Student: The binder covers a surface of a bacterial very short patch repair endonuclease where aromatic side chains lie among acidic and basic ones.

The target sequence is: MADVHKPVIRSYNMSRIRNVDTKPEMTIRRFLHANGFRYRLHDKKLPGKPDIVLKNYNTVIQVYGCFWHAHNGCKESHIPKSRKEYWEPKIKRTIERDKQNEAALKSLGWRVITIWECEIEREKGRKLKLEQLIDMLKGEG

The starting minibinder, 85 residues long, is: SKRKQLEEIYKGFKEVLKELEKGDSFKATRALIEGMEIFDKYAKNFPGLNSSVNQLMDAMHEIRELGLGAAIYVAEVLLKEIKKQ

The two are predicted to dock like this:
Amino acid sequence: MADVHKPVIRSYNMSRIRNVDTKPEMTIRRFLHANGFRYRLHDKKLPGKPDIVLKNYNTVIQVYGCFWHAHNGCKESHIPKSRKEYWEPKIKRTIERDKQNEAALKSLGWRVITIWECEIEREKGRKLKLEQLIDMLKGEG
Amino acid sequence: SKRKQLEEIYKGFKEVLKELEKGDSFKATRALIEGMEIFDKYAKNFPGLNSSVNQLMDAMHEIRELGLGAAIYVAEVLLKEIKKQ
């Protein structure tokens, strides 16, 4: 009985897998475009395959989920108590990989700007963060 | 009842699917954490679900597109378990 439904479910699942840009990434890209910046997306040749590459500003922007990348001091980054043994090694490996990717990008001459999803989730914080991003890109920071 | 527990778990993971379909990675991650808290409350009653739920967590950690497929699979497994009740 269960096997009769599995083939239909499997076919359905595979046809519904989609490649979508995330809302935080789209928010940043739209803001940059509205302010006249030119960028490339998802450069696979760069360490960490950064989300947004601004070649004219020698800058890469990485958009990090707070939980997955362990945003320090962020309420969104706490590991659920019941599954620490599953998550702690995974999060530690992600932190190590992030450090390695950032160091590699910097050794190639790139400025690395990290934007945390919590920083742009709410309108007030988003406006402040994106204005700070503009200042950094123009060399005011 | 087990049926009500499964329905509560199902509702939590349906929210993950909804937010992944929108591309809202922030809310999808929050929904996953909240759904996991609900699942962990009842997990002893459904030991066969741990593997499926862990696969969803791993898929969302590494590849967001696979996370959508995994969320659909978990939702379908939960619906089957609800029908058994």

How do they meet?

Tutor: Binder helix 2 runs from the target's acidic E76, E117 and E121, across F67 and W68, to R83. Helix 3 meets target W68, W87 and K90, and helix 4 touches target Y12. All structures and binding effects here are computed predictions, not measurements.

Student: Would L32->E with E76->F be preferred over the starting design, our baseline?

Tutor: No, the baseline is predicted to bind better. Binder L32 in helix 2 rests against target W68, while binder E76 in helix 4 has no steady partner. The variant has no reliable pose. A charge beside tryptophan may be costly, but the two substitutions cannot be separated.

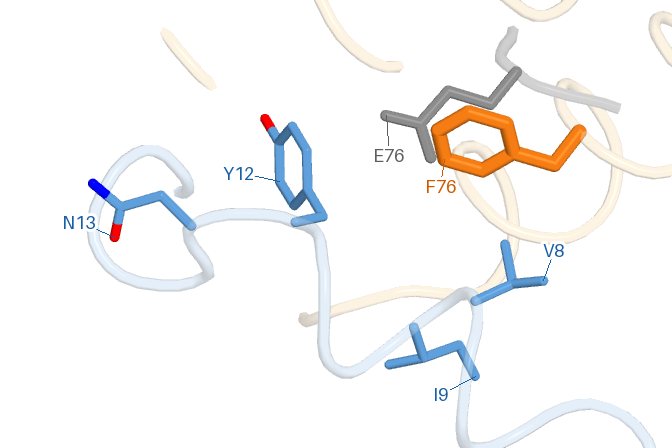
Binder E76->F near target V8, I9, Y12 and N13, with the old side chain gray, the new one orange and target residues blue. Here and below, any dashes link polar atoms that lie close in one sampled model; a bond that most other predictions lack is treated as absent in the text.

Student: What is the consequence of G23->D with H61->M?

Tutor: Reduced binding is predicted, with no dependable placement. Binder loop residue G23 makes a backbone hydrogen bond with target K23, and H61 in helix 3 touches target W68 and K90 and hydrogen-bonds to T94. Aspartate may strain the loop, and methionine lacks histidine's polar nitrogens; either could matter.

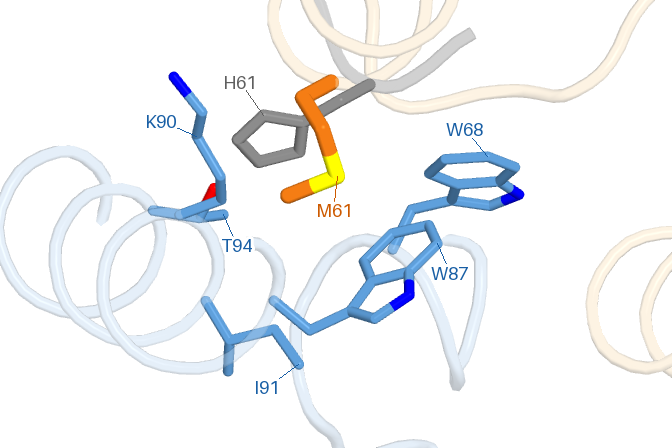
Binder H61->M among target W68, W87, K90 and T94.

Student: Would G69->H make a stronger or weaker binder?

Tutor: Neither; predicted binding is comparable. Glycine in helix 4 only grazes target I17, whereas histidine reaches target K6, P7, I9 and M14. The added contact brings no evident benefit, so the baseline stays.

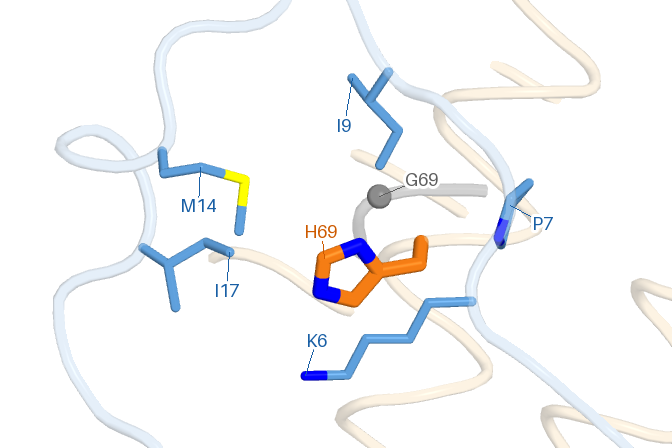
Binder G69->H beside target K6, P7, I9, M14 and I17.

Student: Is I33->L with F39->R expected to increase affinity?

Tutor: No, a large decrease is expected. In helix 2, binder I33 lies against target F67 and binder F39 against target R83. The variant cannot be placed reliably. Leucine might fit differently, or arginine might repel R83, but both explanations are inferences.

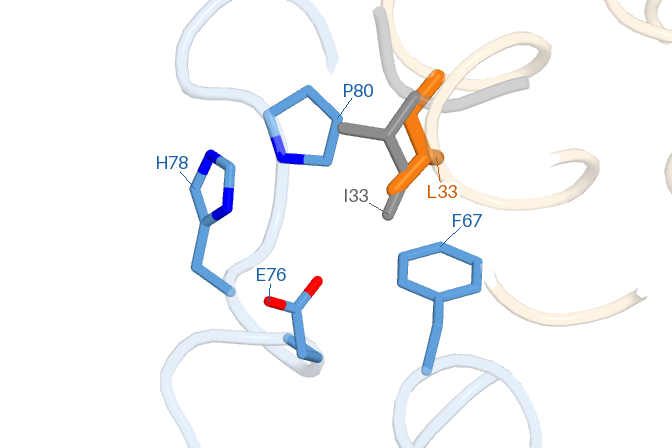
Binder I33->L near target F67, E76, H78 and P80.

Student: Is F26->K with H61->Q better, worse or equivalent?

Tutor: Equivalent in predicted binding, so neither is kept. Binder F26 in helix 2 lies across target E76, E117, C118 and E121; lysine instead forms salt bridges with E76 and E121. Binder Q61 preserves histidine's packing and its hydrogen bond to target T94. The pose shifts, and gains and losses may cancel.

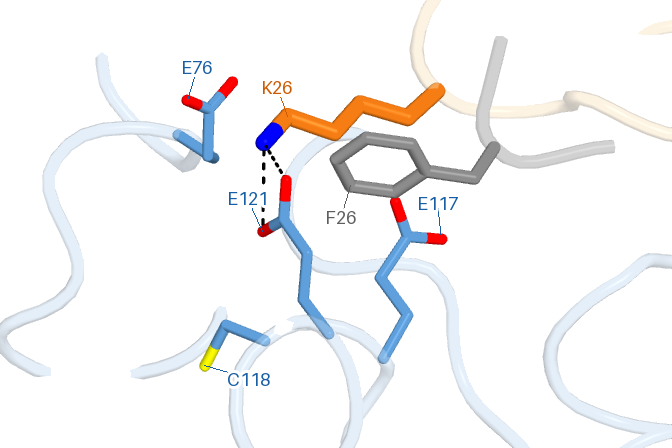
Binder F26->K beside target E76, E117, C118 and E121.

Student: Would F26->L with I33->K be preferred over the baseline?

Tutor: Yes, it is predicted to bind far better and becomes the baseline. Binder L26 retains target E117, C118 and E121 as partners. Binder K33 still touches target F67, adds P80, and hydrogen-bonds to the backbone of target E76 and H78. Lysine plausibly suits this spot because its carbon chain packs while its amine reaches carbonyls. The pose also shifts, bringing binder R30 to target E121 and binder L32 to target W87. The credit belongs to the pair.

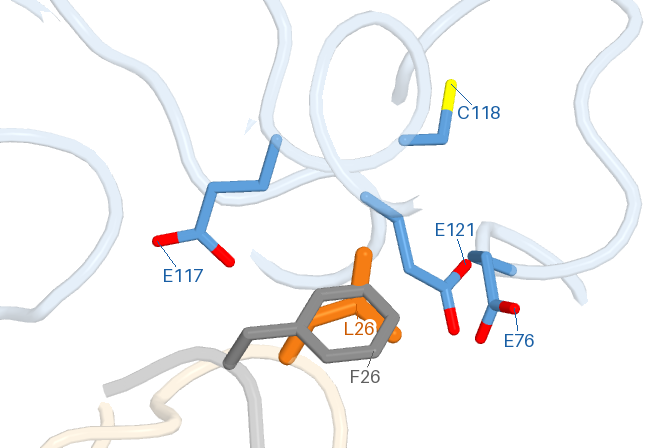
Binder F26->L against target E76, E117, C118 and E121.

Student: What does S52->L do to binding?

Tutor: It leaves predicted binding unaltered. Serine in helix 3 has no steady partner, while leucine touches target H5. Other contacts come and go, and the baseline stands.

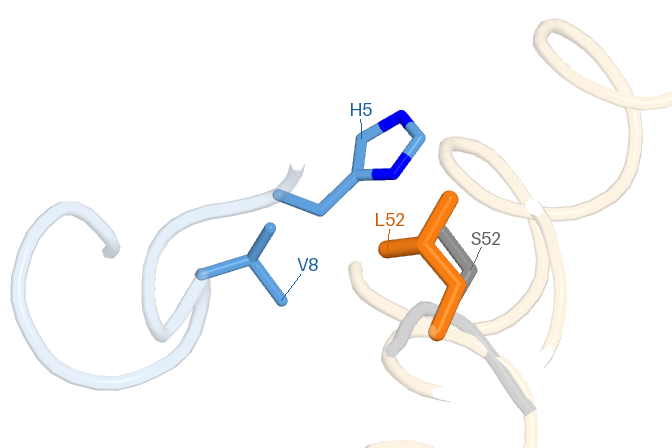
Binder S52->L near target H5 and V8.

Student: With L32->G, would you call the binder stronger or weaker?

Tutor: Much weaker, by prediction, so leucine stays. Binder L32 now sits against target W87; glycine loses that contact and the pose shifts. Removing the side chain probably leaves a hydrophobic gap, and glycine may also loosen helix 2.

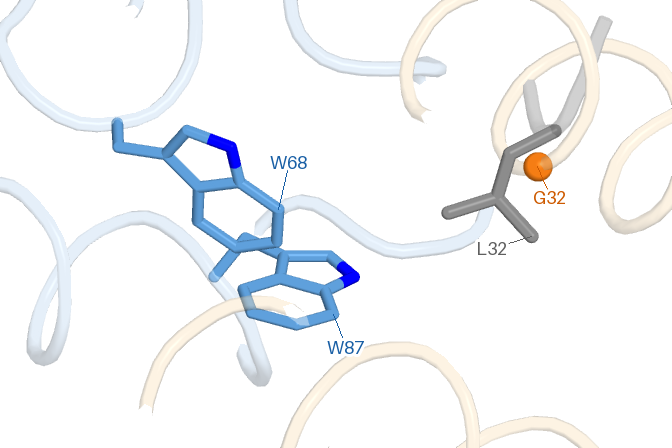
Binder L32->G beside target W68 and W87.

Student: Should L66->F increase affinity?

Tutor: No change is expected, and it is not kept. Leucine in helix 3 packs against target I9, which the larger phenylalanine only brushes. That contact seems to matter little.

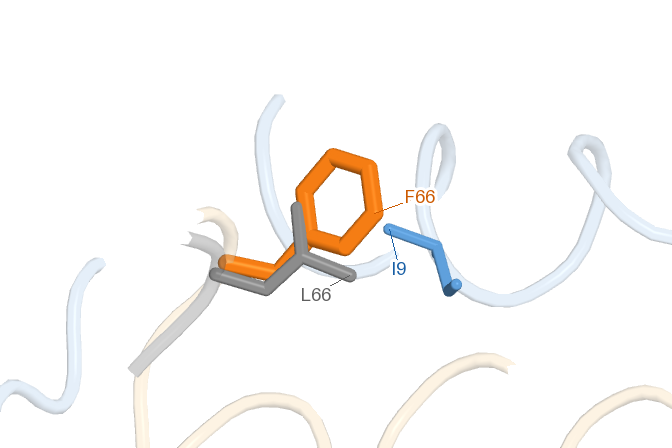
Binder L66->F near target I9.

Student: How do you evaluate I72->T?

Tutor: As a far worse binder in the prediction. Isoleucine in helix 4 only grazes target R18, and threonine only grazes target Y12 and R16, so direct contacts explain little. The pose shifts, and binder Q55 loses target V8. Perhaps isoleucine supports the binder's own helix packing.

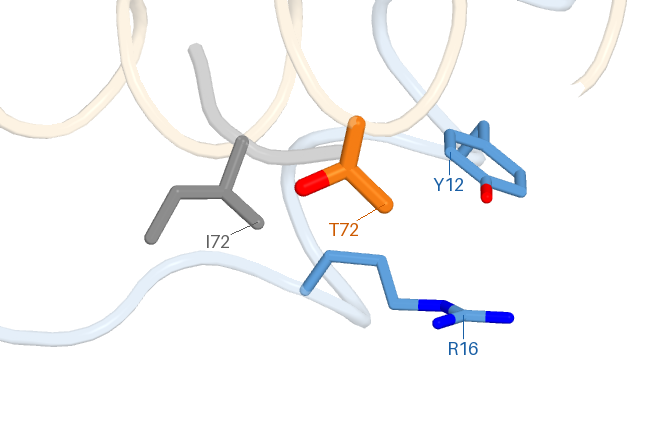
Binder I72->T near target Y12 and R16, with the old binder laid onto the new pose.

Student: Would S25->T with M36->V be preferred for engaging the target?

Tutor: Yes, it is predicted to bind better, and both carry forward. In helix 2, binder T25 keeps serine's contact with target T22 and hydrogen bond to E117, while V36 keeps methionine's contacts with target R83 and W87. Binder D24 gains a salt bridge with target K23, and binder E37 meets target P80. The branched side chains may hold the same partners more rigidly, though neither is tested alone.

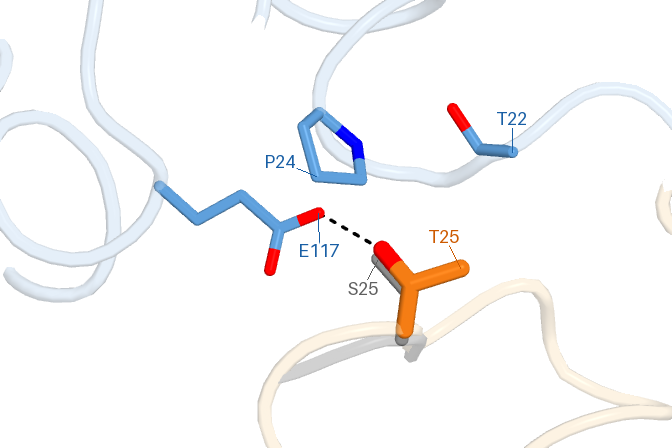
Binder S25->T beside target T22, P24 and E117.

Student: How would you summarise M57->I?

Tutor: Enhanced binding is predicted, making this the new baseline. Methionine in helix 3 touches target R83, Y86 and W87; isoleucine touches Y86, W87 and K90, and binder N54 also settles against Y86. A compact, less flexible hydrophobic side chain may fit this aromatic patch better.

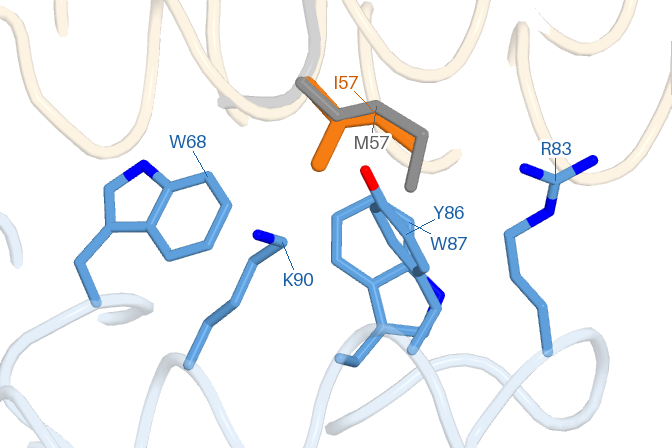
Binder M57->I among target W68, R83, Y86, W87 and K90.

Student: Is the binder stronger or weaker with S51->A and H61->S?

Tutor: Weaker, as modelled. Binder position 51 in helix 3 has no steady target contact either way. Binder S61 still touches target W68 but loses histidine's hydrogen bonds to target T94 and the K90 backbone, and the pose shifts. Serine's short reach is the likelier cause, though it is not isolated.

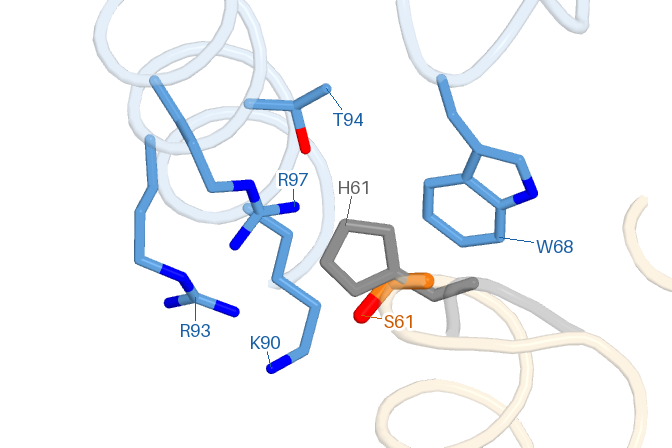
Binder H61->S near target W68, K90, R93, T94 and R97.

Student: Do you expect higher affinity from D24->E with V77->I?

Tutor: No, a decrease is expected. Binder loop position 24 keeps its salt bridge with target K23, while position 77 in helix 4 loses its contact with target V8. Both side chains grow by one carbon, and either might disturb the fit.

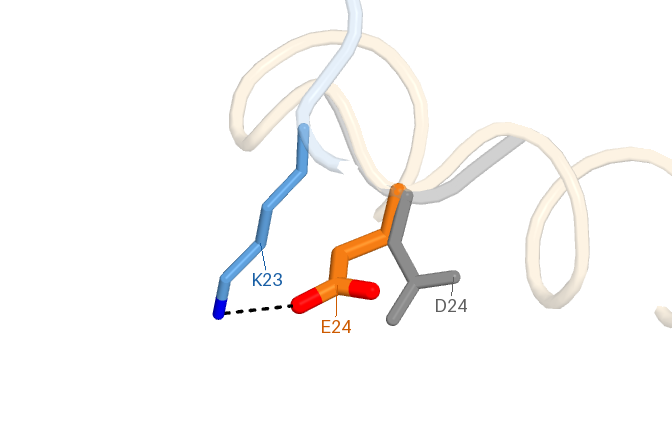
Binder D24->E beside target K23.

Student: Does S51->A with Q55->E come out better, worse or equivalent?

Tutor: Equivalent by prediction, so the baseline holds. Binder position 51 still has no steady partner, and glutamate at 55 in helix 3 touches target V8 as glutamine does. This supports suspecting H61->S in the earlier pairing.

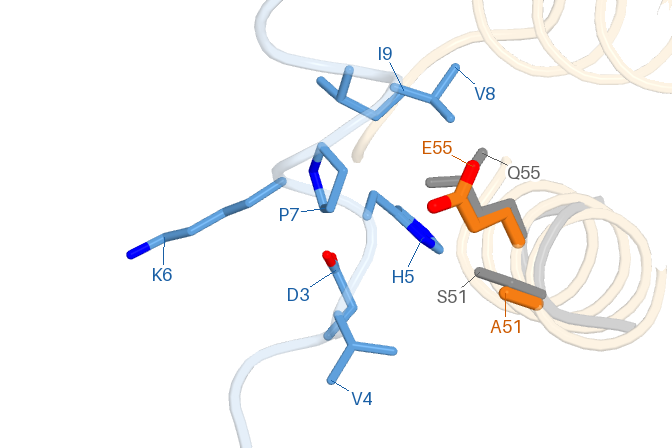
Binder Q55->E and S51->A near target residues D3 through I9.

Student: Would F39->Y with L68->I be preferred over the baseline?

Tutor: No, neither design is predicted to bind better. Either ring at binder position 39 just brushes target R83, and either side chain at 68 in helix 4 rests on target V20. Similar chemistry appears to preserve the fit.

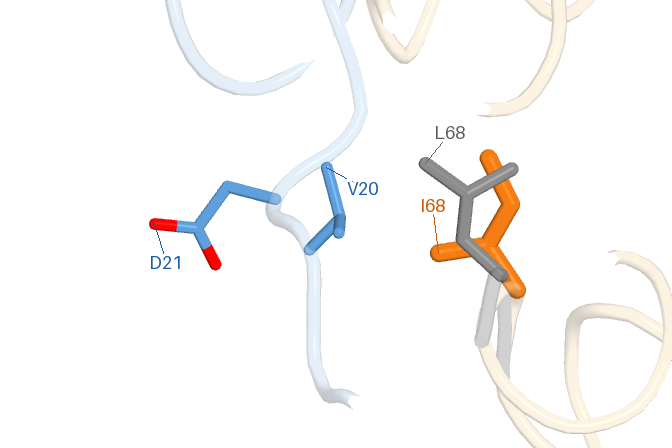
Binder L68->I beside target V20 and D21.

Student: What follows from I57->M with R64->M?

Tutor: Reduced predicted binding. The first substitution reverses a favorable one, trading target K90 for R83 again. Binder R64 in helix 3 forms a salt bridge with target D51 and hydrogen-bonds to the backbone of G48 and K49; methionine merely skims target E25 and D51. Both may contribute, but the arginine's share is unknown.

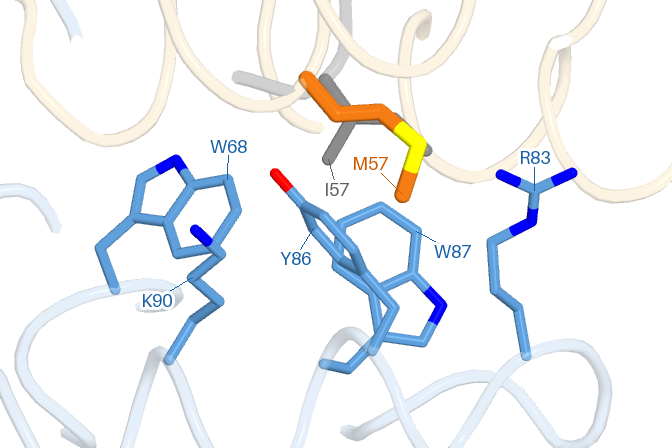
Binder I57->M among target W68, R83, Y86, W87 and K90.

Student: Would R30->M with V53->L be stronger or weaker?

Tutor: Weaker is the prediction. Binder R30 in helix 2 forms salt bridges with target E76 and E121, whereas methionine only leans on E76. Binder position 53 in helix 3 hardly reaches target R83 either way. Lost charge pairing is plausible as the cause, although leucine could also alter the binder's packing.

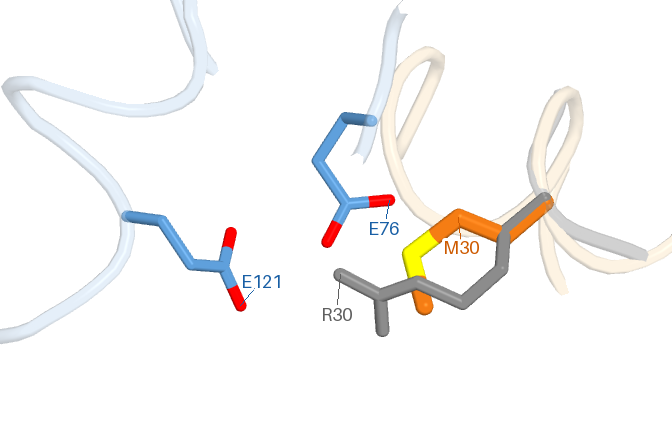
Binder R30->M beside target E76 and E121.

Student: Is N50->E with A70->W expected to raise affinity?

Tutor: No change is expected, so neither is kept. Binder position 50 in helix 3 exchanges a hydrogen bond with target R83 for a salt bridge. Tryptophan in helix 4 adds target I9 and M14 to alanine's contact with I17. As with G69->H, covering more of this stretch brings no evident gain.

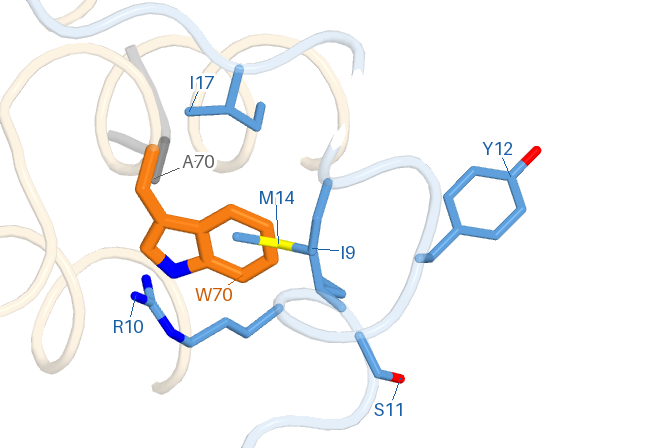
Binder A70->W near target I9, Y12, M14 and I17.

Student: Which design is best overall?

Tutor: The one carrying S25->T, F26->L, I33->K, M36->V and M57->I. It is predicted to bind far better than the start, with a confidently modelled interface.

Its sequence is: SKRKQLEEIYKGFKEVLKELEKGDTLKATRALKEGVEIFDKYAKNFPGLNSSVNQLIDAMHEIRELGLGAAIYVAEVLLKEIKKQ

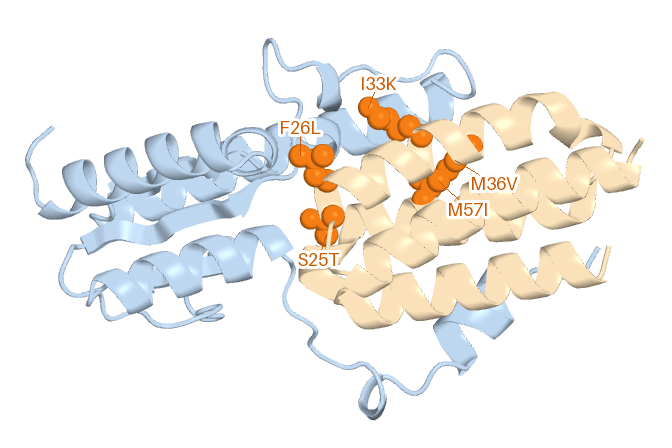
The whole final complex, with the target pale blue, the binder pale orange and side chains that differ from the start as orange spheres.

Student: What does this target want from a binder?

Tutor: The predictions favor hydrophobic packing around target W87 from binder L32, V36 and I57, with single substitutions supporting L32 and I57. They also favor isoleucine over threonine at binder position 72, despite its slight contact.

Around that center, they favor polar groups with enough reach: binder K33 for the backbone of target E76 and H78, R30 for target E76 and E121, H61 or perhaps glutamine for target T94, and R64 for target D51. Binder T25 and L26 sit against target E117. These preferences come from paired substitutions, so each is less certain.

The predictions argue against removing the side chain at binder position 32 and, more tentatively, against charge at 32 or 39, a short or nonpolar residue at 61, and methionine in place of either arginine. Extra bulk facing the target's N-terminal stretch earns no predicted advantage.